# Fitting a minibinder to a cytochrome c domain

A histidine stands in a loop at one end of this binding site, offering a ring that can both pack and form hydrogen bonds. From there the surface runs past tyrosines and a hydrophobic middle to a positively charged rim. The target is a cytochrome c domain-containing protein from the FCB group of bacteria.

Target sequence: MRLGIIFAAALAMGAGCGDSEETERSAREEAVVRGKALYARYGCAVCHGPEGRGDGPVARSMKPPPRDFRDATAFENGRSLGAISETIRVGVMNKGVGMPGYPHIPEEERRAIGAYVASLVSRFDG

Starting minibinder: MEEIFRAIRKVFFKHFPPEQHPPFDIVMAFIKQNFKNNPDEVDEDLQKEVLKDLADFLVEMYKQYLADIGEPDDLEAIEEVKEDFAAVKDLISQ

Co-folded model of the target and the binder:
Amino acid sequence: MRLGIIFAAALAMGAGCGDSEETERSAREEAVVRGKALYARYGCAVCHGPEGRGDGPVARSMKPPPRDFRDATAFENGRSLGAISETIRVGVMNKGVGMPGYPHIPEEERRAIGAYVASLVSRFDG
Amino acid sequence: MEEIFRAIRKVFFKHFPPEQHPPFDIVMAFIKQNFKNNPDEVDEDLQKEVLKDLADFLVEMYKQYLADIGEPDDLEAIEEVKEDFAAVKDLISQ
């Protein structure tokens, strides 16, 4: 009778190297969670709203109005994490109109914010 | 209106950690510039309403900050930030 054999079978069942696809999915999910926290922390929600709908407390005084991230056209420079990160760094300004840049936010954090906002895109109804 | 912006900043800097101060200054400067750029559509009454809404939102933002650092039930800290932003809202209403 032997518990050691049972434990060895259990170890063989689950002891493998991490699944790289599962590891990458978990990393993306963690980036979205971290990105939502950073989005709130850095004040993006003041304009864009707590869920990125363009409905923040100051939105009705903004010209142009803040982007609604559920709408894929909100991502003029594309939806890759690198593109969103660069947009956050430099802003979208035209003759003093648009969104300011945040060059002081580290790239890793800008990419996490990008993961969150990209996760909000909806197909039709926003 | 400058007095109101200074009061909001003072309360924010008092309660929020220093790493959030530069991003906040950028946001506030952008709001101020947007008010200046649209004076006919964003009159003083709307500006005051928006800044009161902002003060309420900053209390909620602070609660989220407390949750993020594992202190979501620090009722004393929450009451203090509520009191400070309530005083800002009173200033706005003068």
């Amino acid at each position: 009778m032997r518990l050691g054999i049972i434990f060895a079978a259990a170890l063989a069942m689950g002891a493998g190297c991490g699944d790289s696809e599962e590891t990458e999915r978990s990393a993306r999910e963690e980036a979205v969670v971290r990105g939502k926290a950073l989005y709130a922390r850095y004040g993006c929600a003041v304009c864009h709203g707590p869920e990125g709908r363009g409905d923040g407390p100051v939105a009705r005084s903004m010209k142009p109005p803040p982007r609604d991230f559920r709408d894929a056209t909100a991502f003029e420079n594309g939806r890759s994490l690198g593109a969103i990160s660069e947009t956050i760094r430099v802003g979208v300004m035209n003759k003093g109109v648009g969104m300011p840049g945040y060059p002081h936010i580290p790239e890793e954090e800008r990419r996490a914010i990008g993961a969150y906002v990209a996760s909000l895109v909806s197909r039709f109804d926003g | 209106m400058e007095e109101i912006f200074r009061a909001i900043r003072k309360v924010f800097f008092k309660h929020f950690p220093p790493e959030q101060h530069p991003p906040f200054d950028i946001v506030m400067a952008f709001i101020k510039q947007n008010f200046k750029n649209n004076p006919d559509e964003v009159d003083e009454d709307l500006q005051k309403e928006v800044l009161k809404d902002l003060a309420d939102f900053l209390v909620e933002m602070y609660k989220q900050y407390l949750a993020d650092i594992g202190e979501p039930d620090d009722l004393e800290a929450i009451e203090e930030v509520k009191e400070d932003f309530a005083a800002v809202k009173d200033l706005i209403s003068q």

The 94-residue binder meets the target with its second and third helices and the loop between them. Each design carries one or more replacements in the incumbent, the best binder so far, and is compared with it. All structures and outcomes here are computed, and none has been checked by experiment.

## D68E

The binder's Asp68, in the third helix, only grazes the target's Ala37 and Arg41. Replacing it with glutamate leaves predicted affinity about the same. The longer side chain reaches Arg41 and forms a salt bridge, but an exposed charge pair may gain little over contact with water. The starting design remains the incumbent.

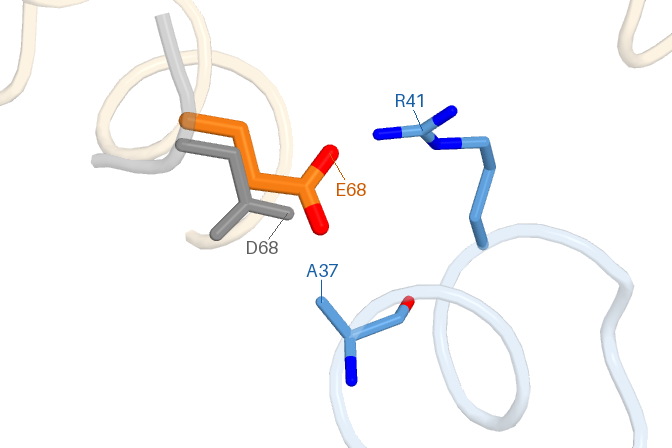
D68E beside the target's Ala37 and Arg41, with the old side chain in gray, the new one in orange and target residues in blue. These views use one predicted model apiece and draw its polar contacts as dashes; some don't hold up in repeat predictions, and the text doesn't count them.

## P23M/F30A/V50H

In the second helix, Pro23 lies against the target's Tyr42 and His104, and Phe30 against its Met62, Gly98 and Pro100. Val50, in the third helix, meets the target's Val58 and Ser61. This design is expected to be a much weaker binder and is dropped.

Met23 leaves His104, Ala30 keeps only Pro100, and His50 gives up Val58 while hydrogen bonding to the target's Arg60 and Ser61. Lost packing probably outweighs the new bonds, though the blame cannot be divided.

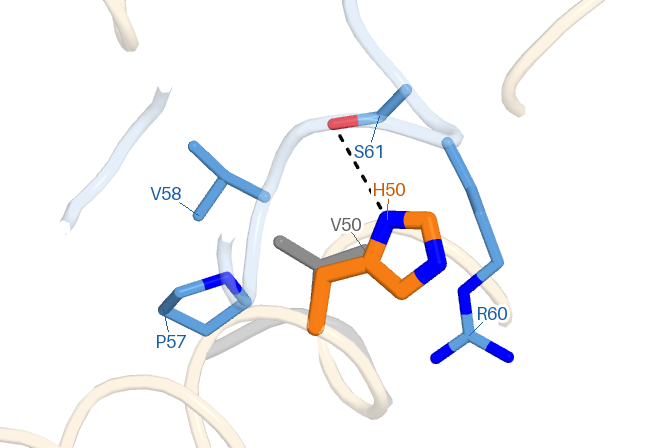
V50H with the target's Pro57, Val58, Arg60 and Ser61.

## P23S

Here serine alone replaces Pro23, the binder's contact with the target's Tyr42 and His104. Predicted affinity is higher, and this design becomes the incumbent.

Ser23 keeps Tyr42, adds the target's Tyr102 and hydrogen bonds to His104. A small polar residue seems to suit this spot, fitting among the rings while offering a hydroxyl that proline lacks.

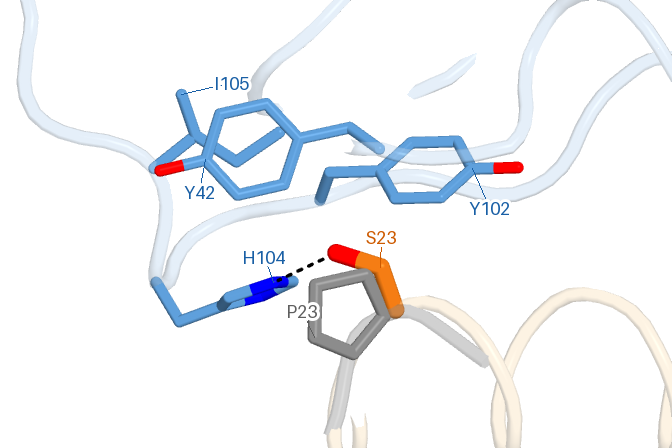
P23S among the target's Tyr42, Tyr102, His104 and Ile105.

## Q20I/F35H/M61L

Two second-helix residues, Gln20 and Phe35, rest on the target's Arg41 and Ser61 respectively. Met61, in the third helix, skims its Ala40, Arg41 and Gly43. The replacements are predicted to be tolerated, and the incumbent stays.

Ile20 adds the target's Tyr42, His35 hydrogen bonds to Ser61, and Leu61 settles against Ala40. These contacts bring no net gain.

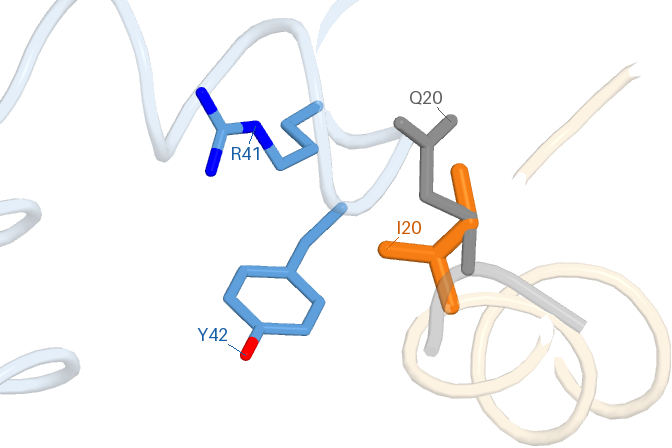
Q20I next to the target's Arg41 and Tyr42.

## S23Q/I31M/F57L

The binder's Ser23 bonds to the target's His104, Ile31 touches its Val58 and Met62, and Phe57 covers its Ala45, Val46 and Pro57. Replacing all three is predicted to be highly damaging, so Ser23 and the others stay.

Gln23 still bonds to His104 and Leu57 keeps the same partners, while Met31 loses Met62. The binder's Asn34 and Asn38 also lose their hold on the target's Lys63. Crowding at position 23 or thinner packing at 57 could contribute, but the contacts do not settle it.

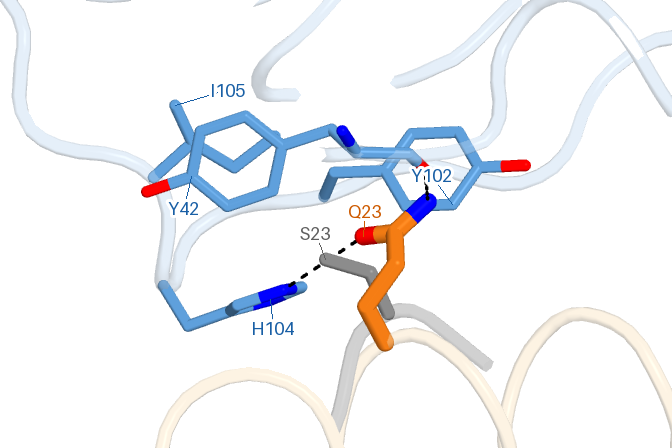
S23Q with the target's Tyr42, Tyr102, His104 and Ile105.

## I26V

Ile26, in the binder's second helix, leans on the target's Pro100 and Tyr102. With valine, predicted affinity is essentially unchanged. Val26 reaches both partners, suggesting that the extra carbon of isoleucine matters little. The incumbent keeps Ile26.

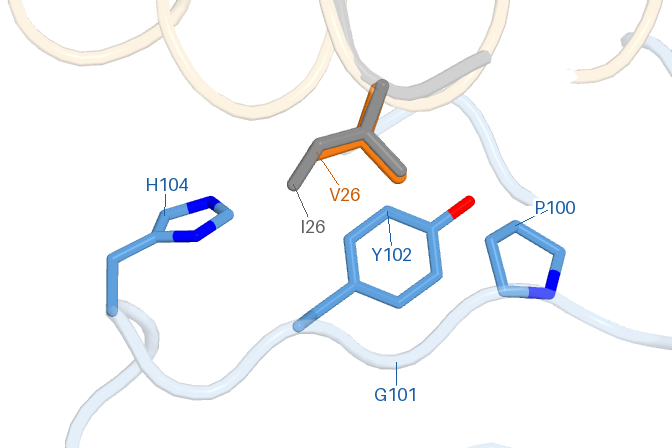
I26V facing the target's Pro100, Gly101, Tyr102 and His104.

## F30Y/I31V/E41D

Phe30 sits on the target's Met62, Gly98 and Pro100, and Ile31 on its Val58 and Met62. The binder's loop residue Glu41 lies along the target's Lys63. The design is expected to bind about as well as the incumbent and does not displace it.

Tyr30 adds the target's Met93 and a hydrogen bond to the Gly98 backbone, and Asp41 forms a salt bridge with Lys63. Val31 loses Met62. These shifts may cancel, or each may be minor.

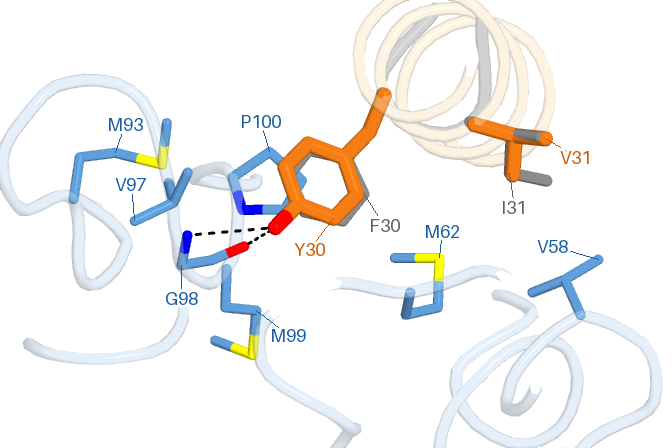
F30Y and I31V near the target's Val58, Met62, Met93, Gly98 and Pro100.

## I31M

Methionine replaces Ile31, which bridges the target's Val58 and Met62. The replacement is predicted to be tolerated, with no change of incumbent. Met31 touches only Val58, so the Met62 contact looks dispensable. This also points toward the other two replacements, or the combination, as the source of the loss in S23Q/I31M/F57L.

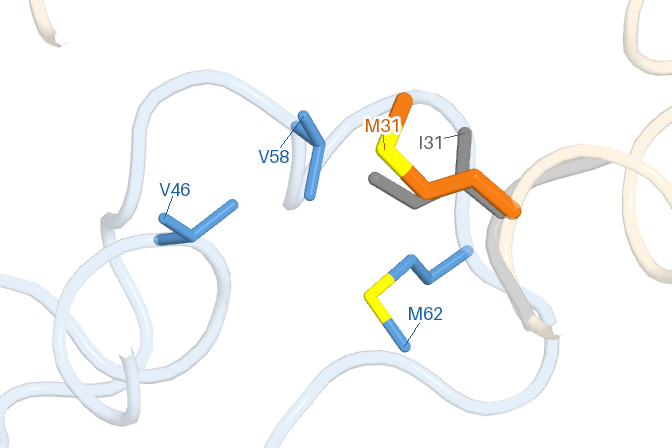
I31M beside the target's Val46, Val58 and Met62.

## I31R/E41A/E49R

Ile31 contacts the target's Val58 and Met62, Glu41 its Lys63, and Glu49, in the third helix, only just reaches its Arg60. Predicted affinity is lower with these replacements, and none is kept.

Arg31 still meets Val58 and Ala41 still meets Lys63, but Arg49 puts a positive charge close to Arg60. Every replacement makes the binder more positive opposite a positive rim, so repulsion is a plausible cause.

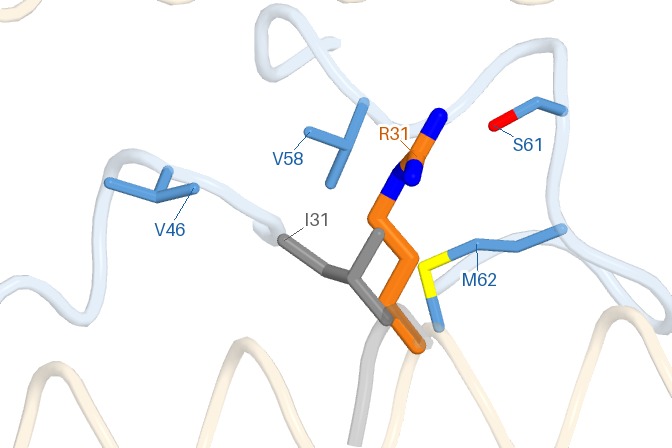
I31R with the target's Val46, Val58, Ser61 and Met62.

## P18E/V27I/D68E

In the binder's second helix, Val27 contacts the target's Val46 and Tyr102. Neither Pro18 nor Asp68 has a steady target partner in the incumbent. The combination is predicted to be advantageous and becomes the incumbent, with Ser23 carried along.

Ile27 extends to the target's Gly43, Glu68 pairs with its Arg41, and Glu18 has no lasting contact. The binder's Gln20 also gains a hydrogen bond to the Arg41 backbone. Fuller packing at position 27 is an attractive explanation, since D68E alone made no difference earlier, but no design isolates it.

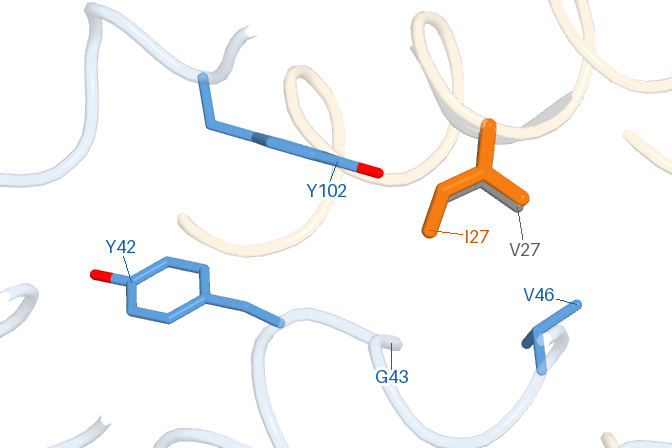
V27I against the target's Tyr42, Gly43, Val46 and Tyr102.

## V42I/E49A/F57M

The binder's loop residue Val42 touches the target's Ser61, Glu49 brushes its Arg60, and Phe57 lies over its Ala45, Val46 and Pro57. This design is expected to be a weaker binder and is set aside.

The new side chains keep the same partners, but the binder's Phe35 loses Ser61 and its Leu54 loses the target's Val58. A flexible methionine may support the surrounding packing less well than a ring, although its effect is not separated from the others.

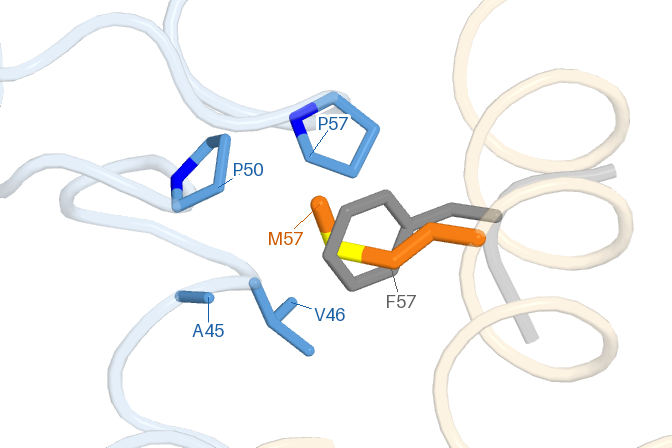
F57M near the target's Ala45, Val46, Pro50 and Pro57.

## V42M/D53W/L54V

Val42 meets the target's Ser61. In the third helix, Asp53 forms a salt bridge with the target's Arg60, and Leu54 nestles against its Val46 and Val58. Predicted affinity is far lower, and the incumbent stands.

Met42 keeps Ser61, and Trp53 lies against Arg60 without a charge to pair with it. Val54 loses both valines and touches the target's Pro57 instead. The shorter side chain may leave the hydrophobic middle underfilled, with the bulky tryptophan another possible cost.

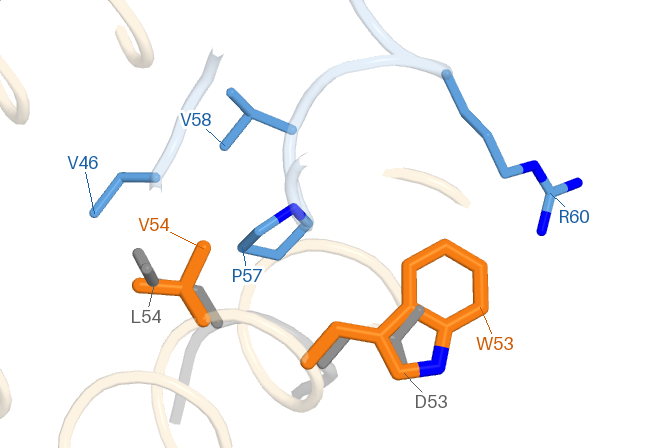
L54V and D53W with the target's Val46, Pro57, Val58 and Arg60.

## D53N

Asparagine replaces Asp53, the binder's charged partner for the target's Arg60. Predicted affinity holds about level, and the incumbent is retained. Asn53 rests on the target's Pro57 while the binder's Glu49 takes over the salt bridge, which may explain why the lost charge costs so little.

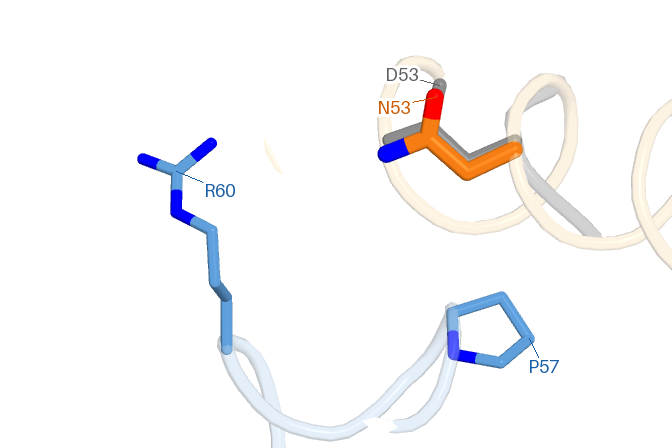
D53N beside the target's Pro57 and Arg60.

## I27F/N34D/F57Y

Ile27 spans the target's Gly43, Val46 and Tyr102. Asn34, in the second helix, touches its Met62 and bonds to its Lys63 backbone, while Phe57 covers its Ala45, Val46 and Pro57. The set is predicted to be tolerated but is not adopted.

Phe27 loses Tyr102, Asp34 loses the hydrogen bond, and Tyr57 loses Ala45. Both rings still touch Val46, which perhaps preserves the packing that matters most.

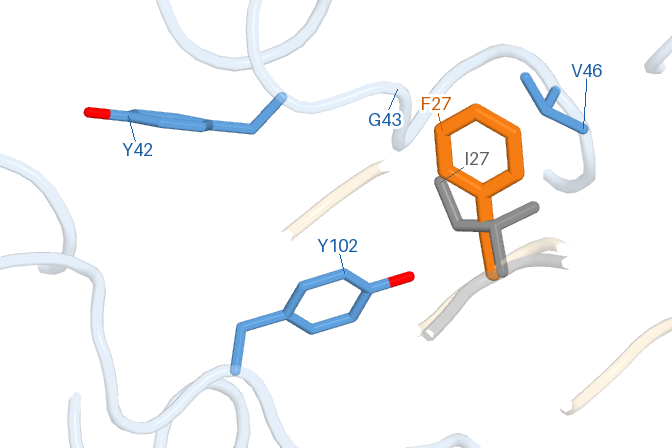
I27F with the target's Tyr42, Gly43, Val46 and Tyr102.

## V42H

Histidine replaces Val42, the binder's loop contact with the target's Ser61. The design is expected to be neither a stronger nor a weaker binder, so Val42 stays. His42 has no steady target partner, while the binder's Asp43 gains a salt bridge with the target's Lys63. The loop appears able to trade contacts at little cost.

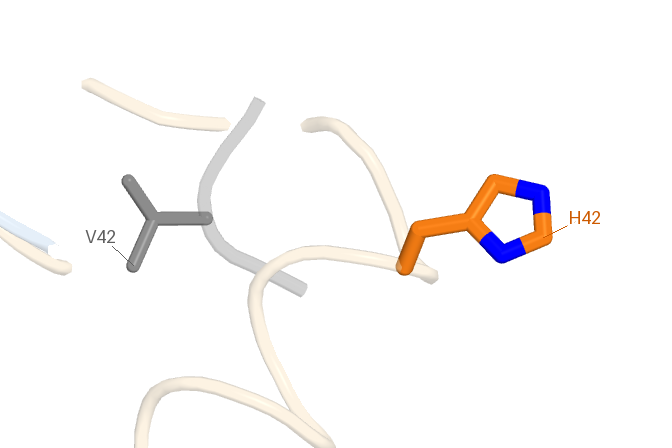
V42H, with the old binder laid onto the new pose and no target residue near enough to draw.

## D53Y

Tyrosine replaces Asp53, which pairs with the target's Arg60. Predicted affinity is again similar, leaving the incumbent in place. Tyr53 lies on the target's Pro57, and the binder's Glu49 once more picks up Arg60. Position 53 can apparently accept a ring, which adds to the suspicion on L54V in the earlier triple without proving it.

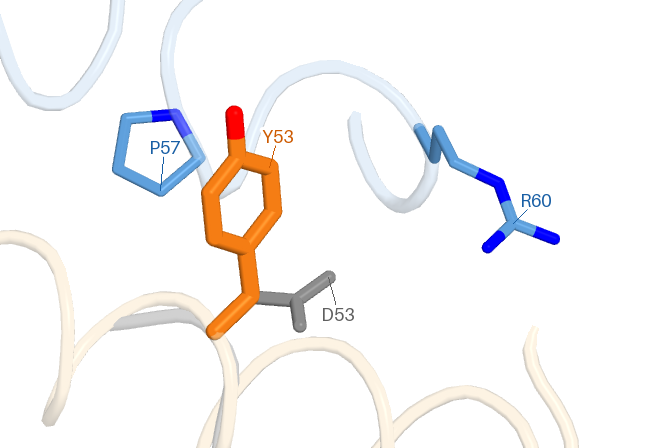
D53Y next to the target's Pro57 and Arg60.

## E19F/F35P/F57W

Glu19, in the second helix, grazes the target's Tyr42. Phe35 rests on its Ser61, and Phe57 on its Ala45, Val46 and Pro57. These replacements are predicted to be severely damaging and are discarded.

Phe19 meets the target's Arg41, Pro35 makes only faint contact, and Trp57 keeps its partners. The whole binder shifts, separating its Ile27 from the target's Tyr102 and its Asn34 from the target's Met62. Proline may distort the helix, or tryptophan may wedge the surfaces apart.

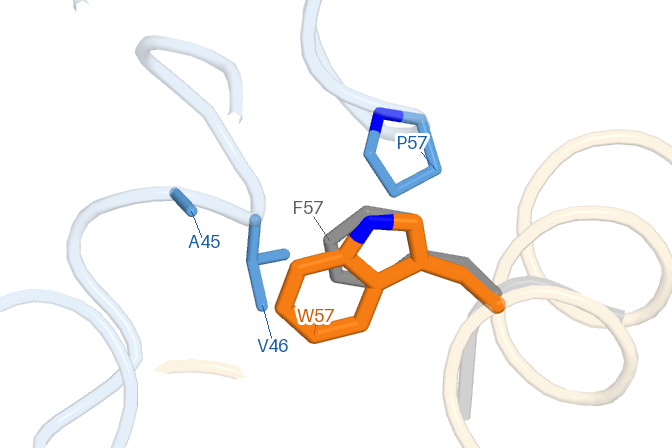
F57W over the target's Ala45, Val46 and Pro57.

## F30Y

Tyrosine alone replaces Phe30, which lies across the target's Met62, Gly98 and Pro100. The replacement is predicted to be tolerated, and the incumbent keeps phenylalanine. Tyr30 preserves the packing and hydrogen bonds to the Gly98 backbone. The ring probably does the useful work, with the hydroxyl merely exchanging water for a protein partner.

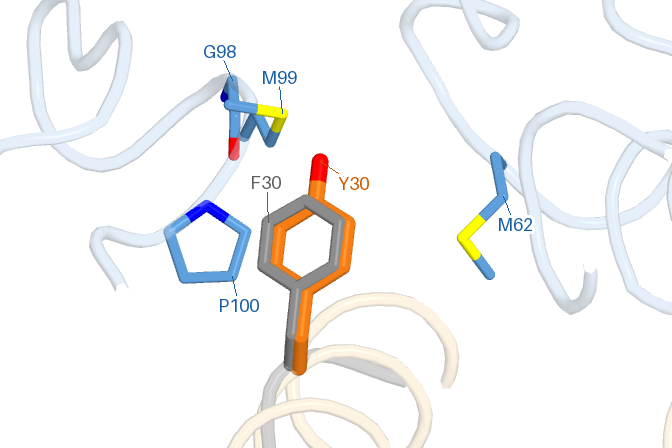
F30Y with the target's Met62, Gly98, Met99 and Pro100.

## What this target wants

The best design carries P18E/P23S/V27I/D68E. Its modelled interface is confident, and its predicted affinity is far higher than that of the starting binder.

Final sequence: MEEIFRAIRKVFFKHFPEEQHPSFDIIMAFIKQNFKNNPDEVDEDLQKEVLKDLADFLVEMYKQYLAEIGEPDDLEAIEEVKEDFAAVKDLISQ

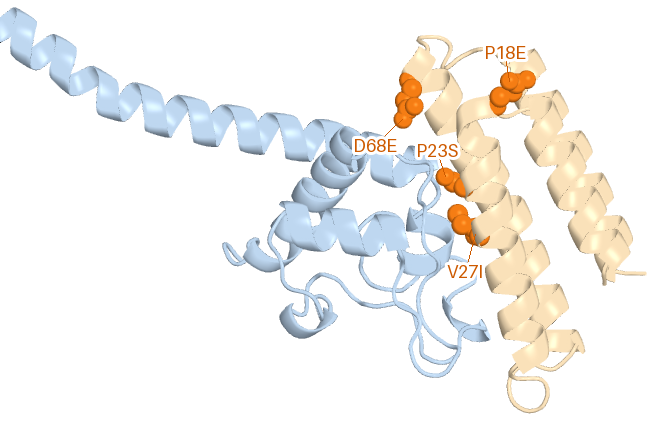
The whole final complex, with the target in pale blue, the binder in pale orange and side chains that differ from the start as orange spheres.

The predictions favor a small polar residue at binder position 23, where serine bonds to the target's His104. It is the only replacement predicted to help on its own.

Across the middle, they favor hydrophobic coverage. The binder's Ile27, Leu54 and Phe57 surround the target's Val46, while Val50 and Ile31 meet its Val58. An aromatic ring at position 30 covers the target's Met62, Gly98 and Pro100. Positions 26 and 31 accept other hydrophobic side chains, and 42 and 53 are more permissive still.

At the edges, the predictions favor acidic partners for the target's arginines: Glu68 for Arg41, and Asp53 or Glu49 for Arg60, though no single salt bridge proves decisive. They argue against positive charge near Arg60, long side chains at 23, smaller ones at 30 or 54, proline at 35, and straying from phenylalanine or tyrosine at 57. Those warnings all come from combined replacements, so each remains an inference.